# Reading a nanobody interface on a bacterial STAS/SEC14 domain

The target is a STAS/SEC14 domain-containing protein from bacteria, and the sequence used here may be a single domain of it. The binder is a nanobody, a small single-domain antibody fragment that usually grips its target with three loops, CDR1 to CDR3, carried on a stiffer framework. Everything below, structures and outcomes alike, is a likely but unverified prediction from a computer model, not a laboratory measurement.

Target sequence: MAIAFNYIVENDLFRVKASGKDENLEEVNAYGMVIIKAALDHGSVRVLCDESCLEYSLGTIDTFESARFISQHAPKIAKIAILCRAEDFDTAIFWETVAVNRGLQVRVFNRADKAEEWLNIS

Starting nanobody: DVQLQASGGGSVQAGGSLRLSCVASQNISRFVFMGWYRQVPGSQRERVALIYGDRTNYAGSVEGRFTISRDNAKNSIYLQMNNLKPEDSAVYYCRAAGFDSYWGQGTQVTVSS

Folding the sequences together gives this model.
Amino acid sequence: MAIAFNYIVENDLFRVKASGKDENLEEVNAYGMVIIKAALDHGSVRVLCDESCLEYSLGTIDTFESARFISQHAPKIAKIAILCRAEDFDTAIFWETVAVNRGLQVRVFNRADKAEEWLNIS
Amino acid sequence: DVQLQASGGGSVQAGGSLRLSCVASQNISRFVFMGWYRQVPGSQRERVALIYGDRTNYAGSVEGRFTISRDNAKNSIYLQMNNLKPEDSAVYYCRAAGFDSYWGQGTQVTVSS
């Protein structure tokens, strides 16, 4: 129960709001799989993950493994924006780089307006 | 082992410009990101600018005034600092990060009013 989240589907846009603390790789991967399955089930091609209330606490190795695992299962045609806390942005860039190198269309942001702009949300 | 040598600091009056340089001892394409951080005595080191892939990110306090750039052939990154303010005074550190993180020794920037 370190990660609490909910999601809303708006046409082809899948919105997630998450909070708490990501300190356990197994729980992070489980959270990611729920989101991936729900997005696939709804045919969403744009995903906005608002994690600005989620504290990132994974170490570097677990961060890499999380990115590898999620990239293995997430749909490659979806655009995924992740909004994080400003203090977590360095970790988020590392995650993004690993995921992009594995074929995901993902970007991390520490500003909501930039994340929405990238996803073309007016 | 990676060494980073930062340079280009100095004293300047408010409204002035400086350009910081950071030279790495290895090919910088091997790093996930590189960037500039700054620290005022008694405070934590804060992120100023990052460069990663074909993208950049800036702290809000410097956006529009500072520009980070990279030259892979010279194993270097730069920070062009324009319209400098007294609150930009700090020690500036460059960083190169992948699985491991490496830091330069820092270069002092002092902006007088």

Residues are counted one after another along each chain, so the nanobody numbers do not follow a standard antibody scheme.

The site is mostly helical. One stretch of the target, from Ala86 to Asn101, supplies greasy side chains (Phe89, Ile93, Phe94, Val98) alongside two acids, Asp90 and Glu96. A second helical patch adds Thr60, Ile61 and Phe64, and a strand contributes Arg107 and Val108. A binder here meets oily surface and charge side by side.

In the starting pose, CDR1 of the nanobody lies over the Ile93, Phe94 and Thr97 region. CDR2 spans Phe89, Ile93 and Glu96, while CDR3 reaches Asp90 and the Thr60 patch. Framework residues Tyr37 and Arg47 also meet Asp90. Each mutant below is compared with the reference, meaning the best design so far.

## Y52F and R95G

The likely effect of Y52F and R95G together is that predicted binding gets weaker, so the reference stays as it was. In the reference, Tyr52 in CDR2 packs against target Ile93, and Arg95 in CDR3 forms a salt bridge with target Asp90. The model places neither replacement with confidence. Glycine has no charge to offer Asp90, which may contribute, but the two substitutions came together and the loss cannot be divided between them.

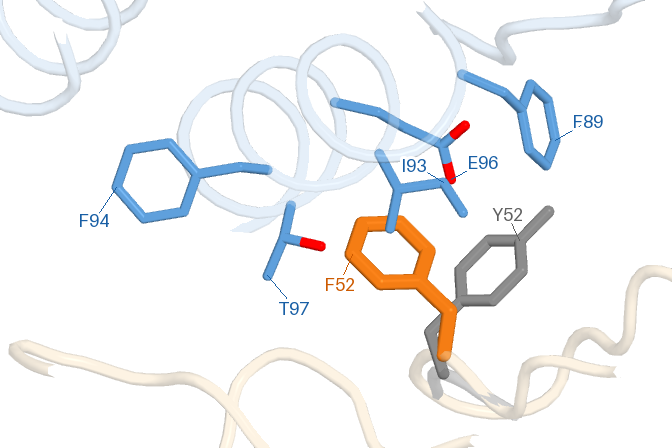
Y52F laid onto the earlier design's pose, with the old side chain in gray, the new one in orange and target residues Phe89, Ile93, Phe94, Glu96 and Thr97 in blue. Only one of the repeated predictions is pictured each time, with dashes for its possible hydrogen bonds; only those that persist from model to model count as bonds in the text.

## F99A

F99A on the binder: predicted binding is down against the reference, which is kept. Phe99 sits in CDR3 and rests on target Thr60, Phe64 and Phe94. Alanine is left without a reliable placement. The likely reason is size: a single methyl group cannot cover the oily surface that a phenyl ring does.

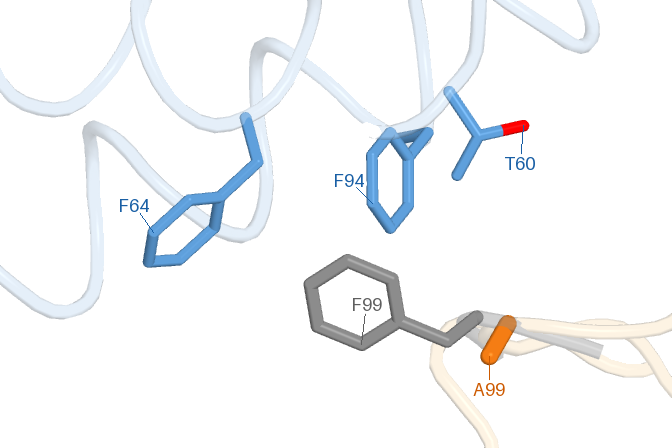
F99A beside target residues Thr60, Phe64 and Phe94.

## V32M

Predicted effect on affinity, V32M: beneficial, and the mutant becomes the new reference. Val32, in CDR1, touches target Phe94 and Thr97. Met32 keeps both contacts, adds Val98, and its backbone now hydrogen-bonds to Thr97. Elsewhere, the binder's Phe99 gives up its contact with Phe94. Methionine is longer than valine and still nonpolar, which probably helps it cover more of this greasy helix.

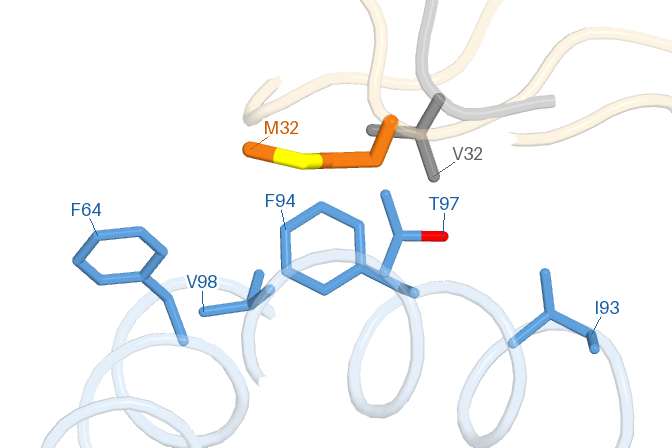
V32M beside target residues Phe64, Ile93, Phe94, Thr97 and Val98.

## A97K

A97K, within the binding region of the binder, is predicted to favor binding to the target, and by a large margin. It is carried forward. Ala97 in CDR3 makes no lasting contact with the target. Lys97 hydrogen-bonds to target Thr60 and lies against Phe94. A plausible reading is that lysine's long chain suits a mixed spot, with its greasy stem near the ring and its polar end near the threonine.

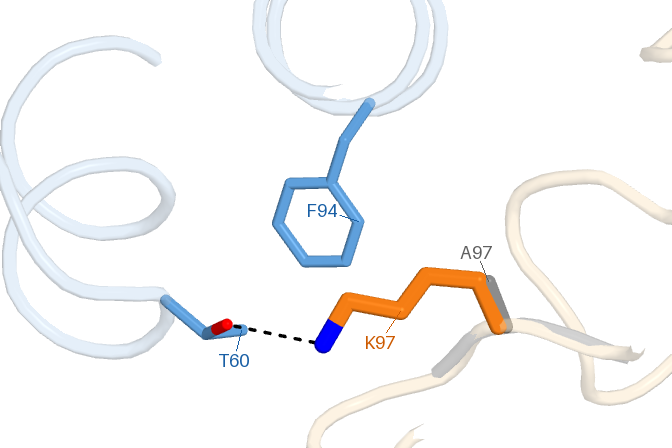
A97K beside target residues Thr60 and Phe94.

## R55Q

The likely effect of R55Q is that predicted binding gets weaker, and the reference is unchanged. Arg55 in CDR2 has a divided role: it forms a salt bridge with target Glu96 while packing against target Arg107, whose like charge is close by. Gln55 keeps the packing and gains a hydrogen bond to Arg107, but the salt bridge is gone. Glutamine is polar yet uncharged, so the lost attraction to Glu96 may outweigh the relief from Arg107.

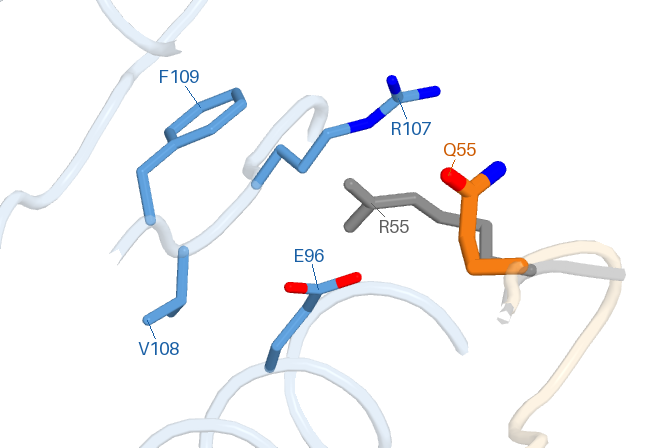
R55Q beside target residues Glu96, Arg107, Val108 and Phe109.

## F33I

F33I on the binder: predicted binding is well down against the reference, which stands. Phe33, in CDR1, packs against target Asp90, Ile93 and Phe94. Ile33 holds on to Ile93 and Phe94 but loses Asp90. Two hydrogen bonds vanish elsewhere: the one from the backbone of Met32 to Thr97, and the one between Lys97 and Thr60. Isoleucine is greasy but smaller and not aromatic, so it may simply fill this place less well.

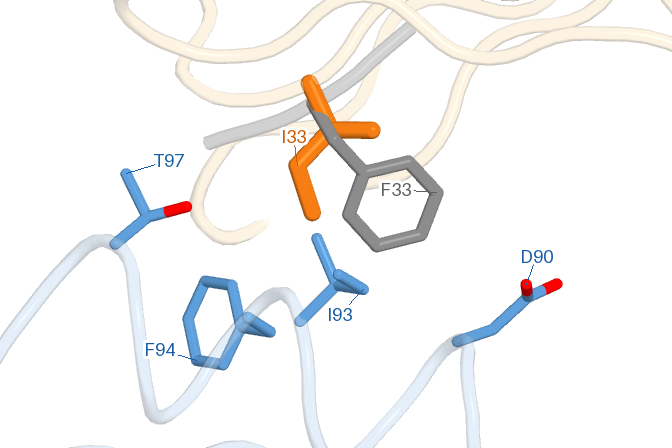
F33I beside target residues Asp90, Ile93, Phe94 and Thr97.

## F99H

Predicted effect on affinity, F99H: strongly detrimental, so Phe99 remains. In the current reference this CDR3 ring covers target Thr60, Ile61 and Phe64. The model finds no dependable position for His99. Histidine does have a ring, but a more polar one, and that is probably a poor match for the isoleucine and phenylalanine it would face.

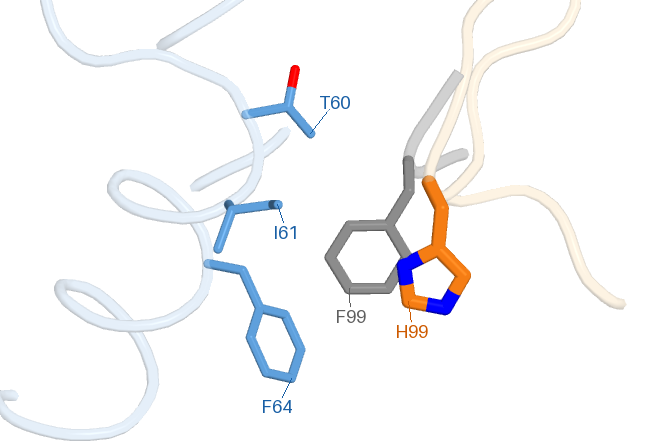
F99H laid onto the earlier design's pose, beside target residues Thr60, Ile61 and Phe64.

## L50W

L50W, within the binding region of the binder, is predicted to disfavor binding to the target strongly. The reference keeps Leu50, a CDR2 residue packed against target Phe89. Trp50 cannot be placed with confidence. Tryptophan is nonpolar enough for the neighborhood but far bulkier than leucine, so crowding is the likeliest explanation.

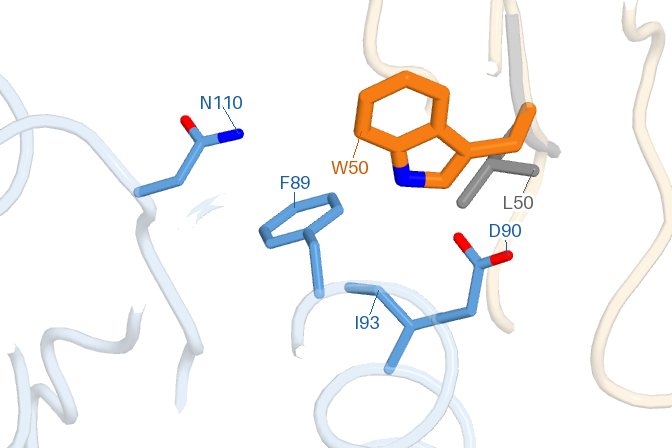
L50W laid onto the earlier design's pose, beside target residues Phe89, Asp90, Ile93 and Asn110.

## Y52T

The likely effect of Y52T is that predicted binding gets stronger, and Thr52 joins the reference. Tyr52 in CDR2 had been packing against target Ile93 and Glu96, whereas Thr52 only grazes Ile93 and Thr97. Its neighbors make up for this: Leu50 now also meets Ile93, and Arg55 adds a hydrogen bond to the backbone of target Val108. Perhaps the smaller side chain leaves those two residues more room.

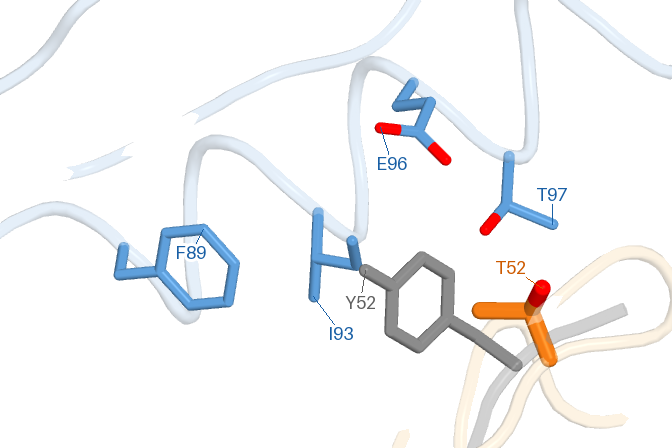
Y52T beside target residues Phe89, Ile93, Glu96 and Thr97.

## M32V

M32V on the binder: predicted binding is far down against the reference, so Met32 stays. This substitution restores the starting residue in CDR1, now in a changed background. Val32 still touches target Phe94 and Thr97, but the contact with Val98 and the backbone hydrogen bond to Thr97 both disappear. Arg55 gains some packing against Glu96, evidently not enough to compensate. As before, the shorter side chain seems to cover too little surface.

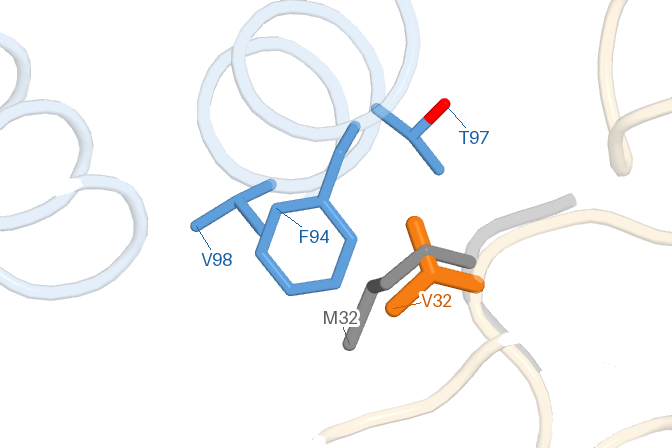
M32V beside target residues Phe94, Thr97 and Val98.

## R95H

Predicted effect on affinity, R95H: detrimental, and the reference is retained. Arg95 in CDR3 holds target Asp90 through a salt bridge. His95 makes no lasting contact with the target at all. Histidine is shorter than arginine and mostly uncharged at neutral pH, so it is likely a weak partner for an acid. Here position 95 changes alone, so the loss belongs to this substitution.

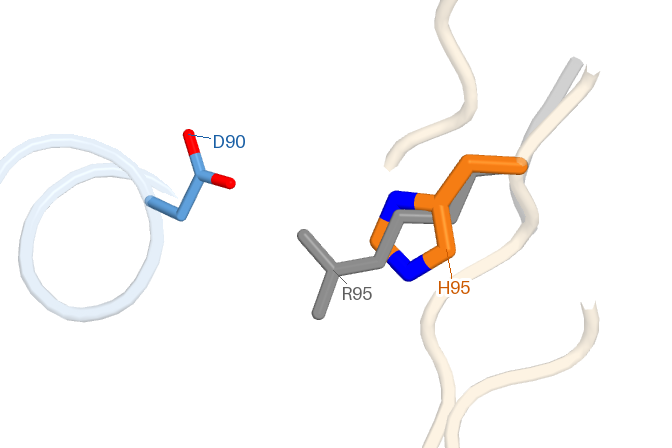
R95H beside target residue Asp90.

## F33V

F33V, within the binding region of the binder, is predicted to disfavor binding to the target by a wide margin. The reference does not change. Like Ile33 before it, Val33 in CDR1 keeps Ile93 and Phe94 but loses the contact with target Asp90. The backbone hydrogen bond from Met32 to Thr97 goes too. Valine is smaller still and equally lacks a ring, which again points to a place that suits phenylalanine's bulk.

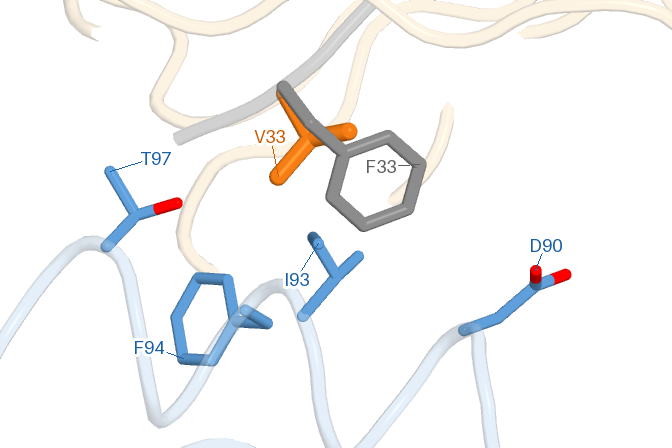
F33V beside target residues Asp90, Ile93, Phe94 and Thr97.

## R55N

The likely effect of R55N is that predicted binding gets much weaker, leaving Arg55 in the reference. By now this CDR2 arginine pairs with target Glu96, packs against Arg107 despite the like charge, and hydrogen-bonds to the backbone of Val108. Asn55 has no trustworthy placement. Asparagine is both short and uncharged, so it can probably replace neither the reach nor the salt bridge.

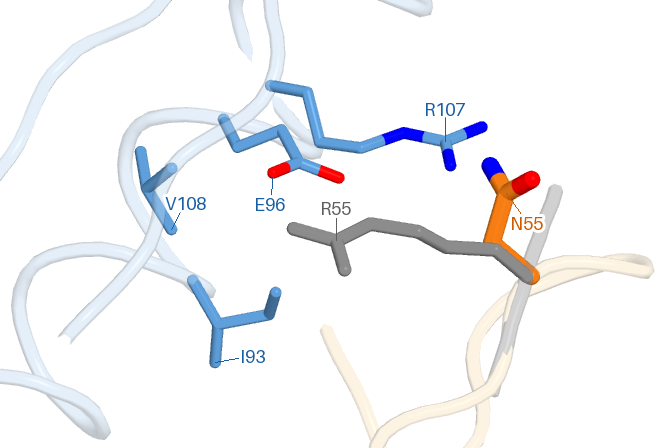
R55N laid onto the earlier design's pose, beside target residues Ile93, Glu96, Arg107 and Val108.

## F99N

F99N on the binder: predicted binding is far down against the reference, which is kept. Phe99 in CDR3 now rests on target Ile61 and Phe64, both nonpolar. Asn99 is not confidently positioned against either. A small polar side chain is a likely mismatch for such an oily patch.

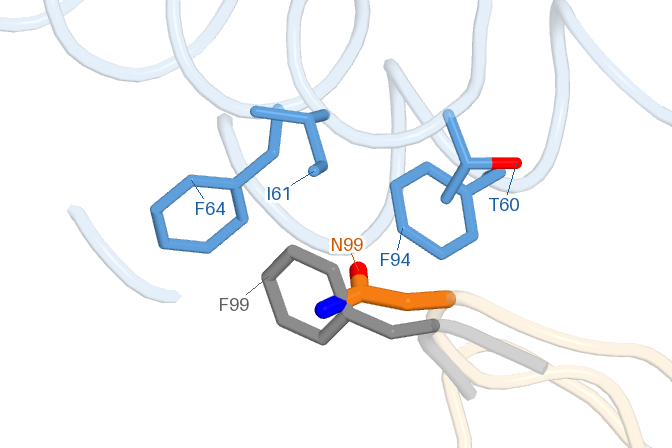
F99N laid onto the earlier design's pose, beside target residues Thr60, Ile61, Phe64 and Phe94.

## L50Y

Predicted effect on affinity, L50Y: strongly detrimental, so the reference holds. Leu50 in CDR2 packs against target Phe89 and Ile93, and the model cannot settle Tyr50 in its place. As with tryptophan, a large aromatic ring is probably too big for a position that accommodates leucine.

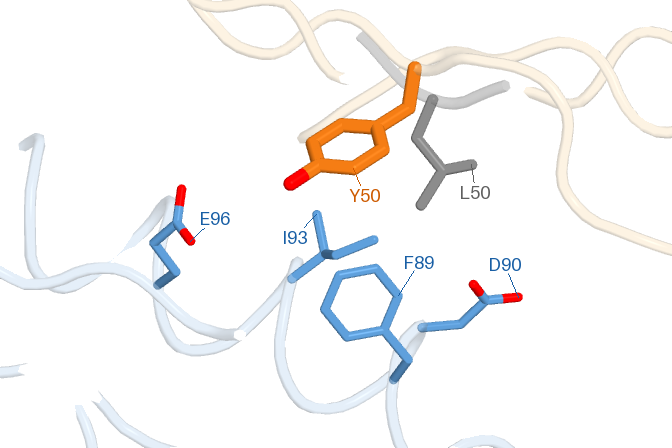
L50Y beside target residues Phe89, Asp90, Ile93 and Glu96.

## N57I and S101D

N57I and S101D, introduced together in the binder, are predicted to favor binding to the target, and both are carried forward. Asn57 in CDR2 packs against target Phe89; Ile57 keeps that and adds Ile93. In CDR3, neither Ser101 nor Asp101 makes a lasting contact. Elsewhere, Arg55 gains packing against Glu96 while Leu50 loses Phe89. Isoleucine's greasy side chain suits its two neighbors, but the gain cannot be assigned to either substitution alone.

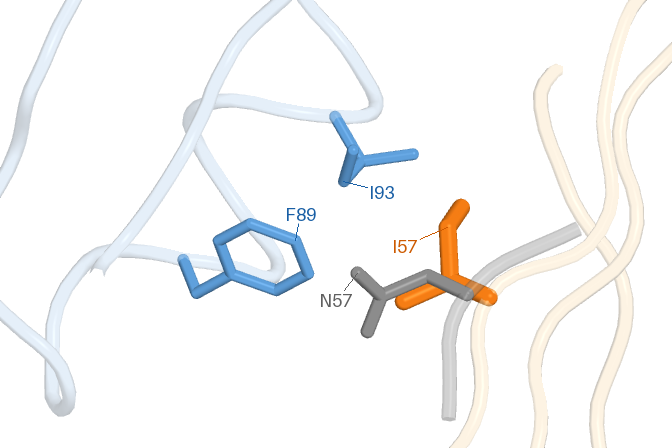
N57I beside target residues Phe89 and Ile93.

## The overall best design

The last mutant is the overall best, predicted to bind far more strongly than the starting nanobody. It carries V32M, Y52T, N57I, A97K and S101D.

Final nanobody: DVQLQASGGGSVQAGGSLRLSCVASQNISRFMFMGWYRQVPGSQRERVALITGDRTIYAGSVEGRFTISRDNAKNSIYLQMNNLKPEDSAVYYCRAKGFDDYWGQGTQVTVSS

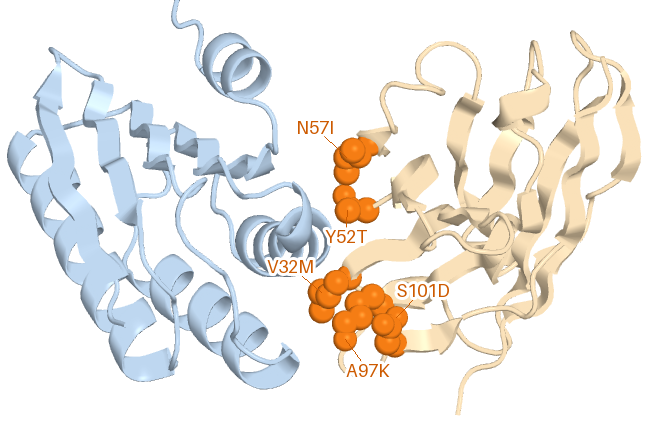
The whole final complex, with the target in pale blue, the binder in pale orange and the side chains that differ from the start as orange spheres.

## What this target wants from a binder

The predictions favor a binder that covers the greasy helix and answers its acids. At binder position 33 they favor phenylalanine, facing Asp90, Ile93 and Phe94; isoleucine and valine both fall well short. Position 99 also favors phenylalanine, set against Ile61 and Phe64, and alanine, histidine and asparagine all lose out. Aromatic rings are not welcome everywhere, though: position 50 favors leucine over tryptophan or tyrosine.

Charge matters at two places. Position 95 favors arginine, facing Asp90, over histidine; glycine also fared poorly, though only alongside Y52F. Position 55 favors arginine, facing Glu96, over glutamine or asparagine, even with the target's Arg107 nearby. Framework residues Tyr37 and Arg47 also contact Asp90, but they were never varied, so their importance is untested.

Around this core, the predictions favor methionine over valine at position 32, lysine over alanine at 97, and threonine over tyrosine at 52. Isoleucine at 57 looks sensible beside Phe89 and Ile93, but it was tested only together with S101D, so its own share remains open. What to avoid, on this evidence, is trimming the rings at 33 and 99, crowding position 50, or removing the positive charge at 55 and 95.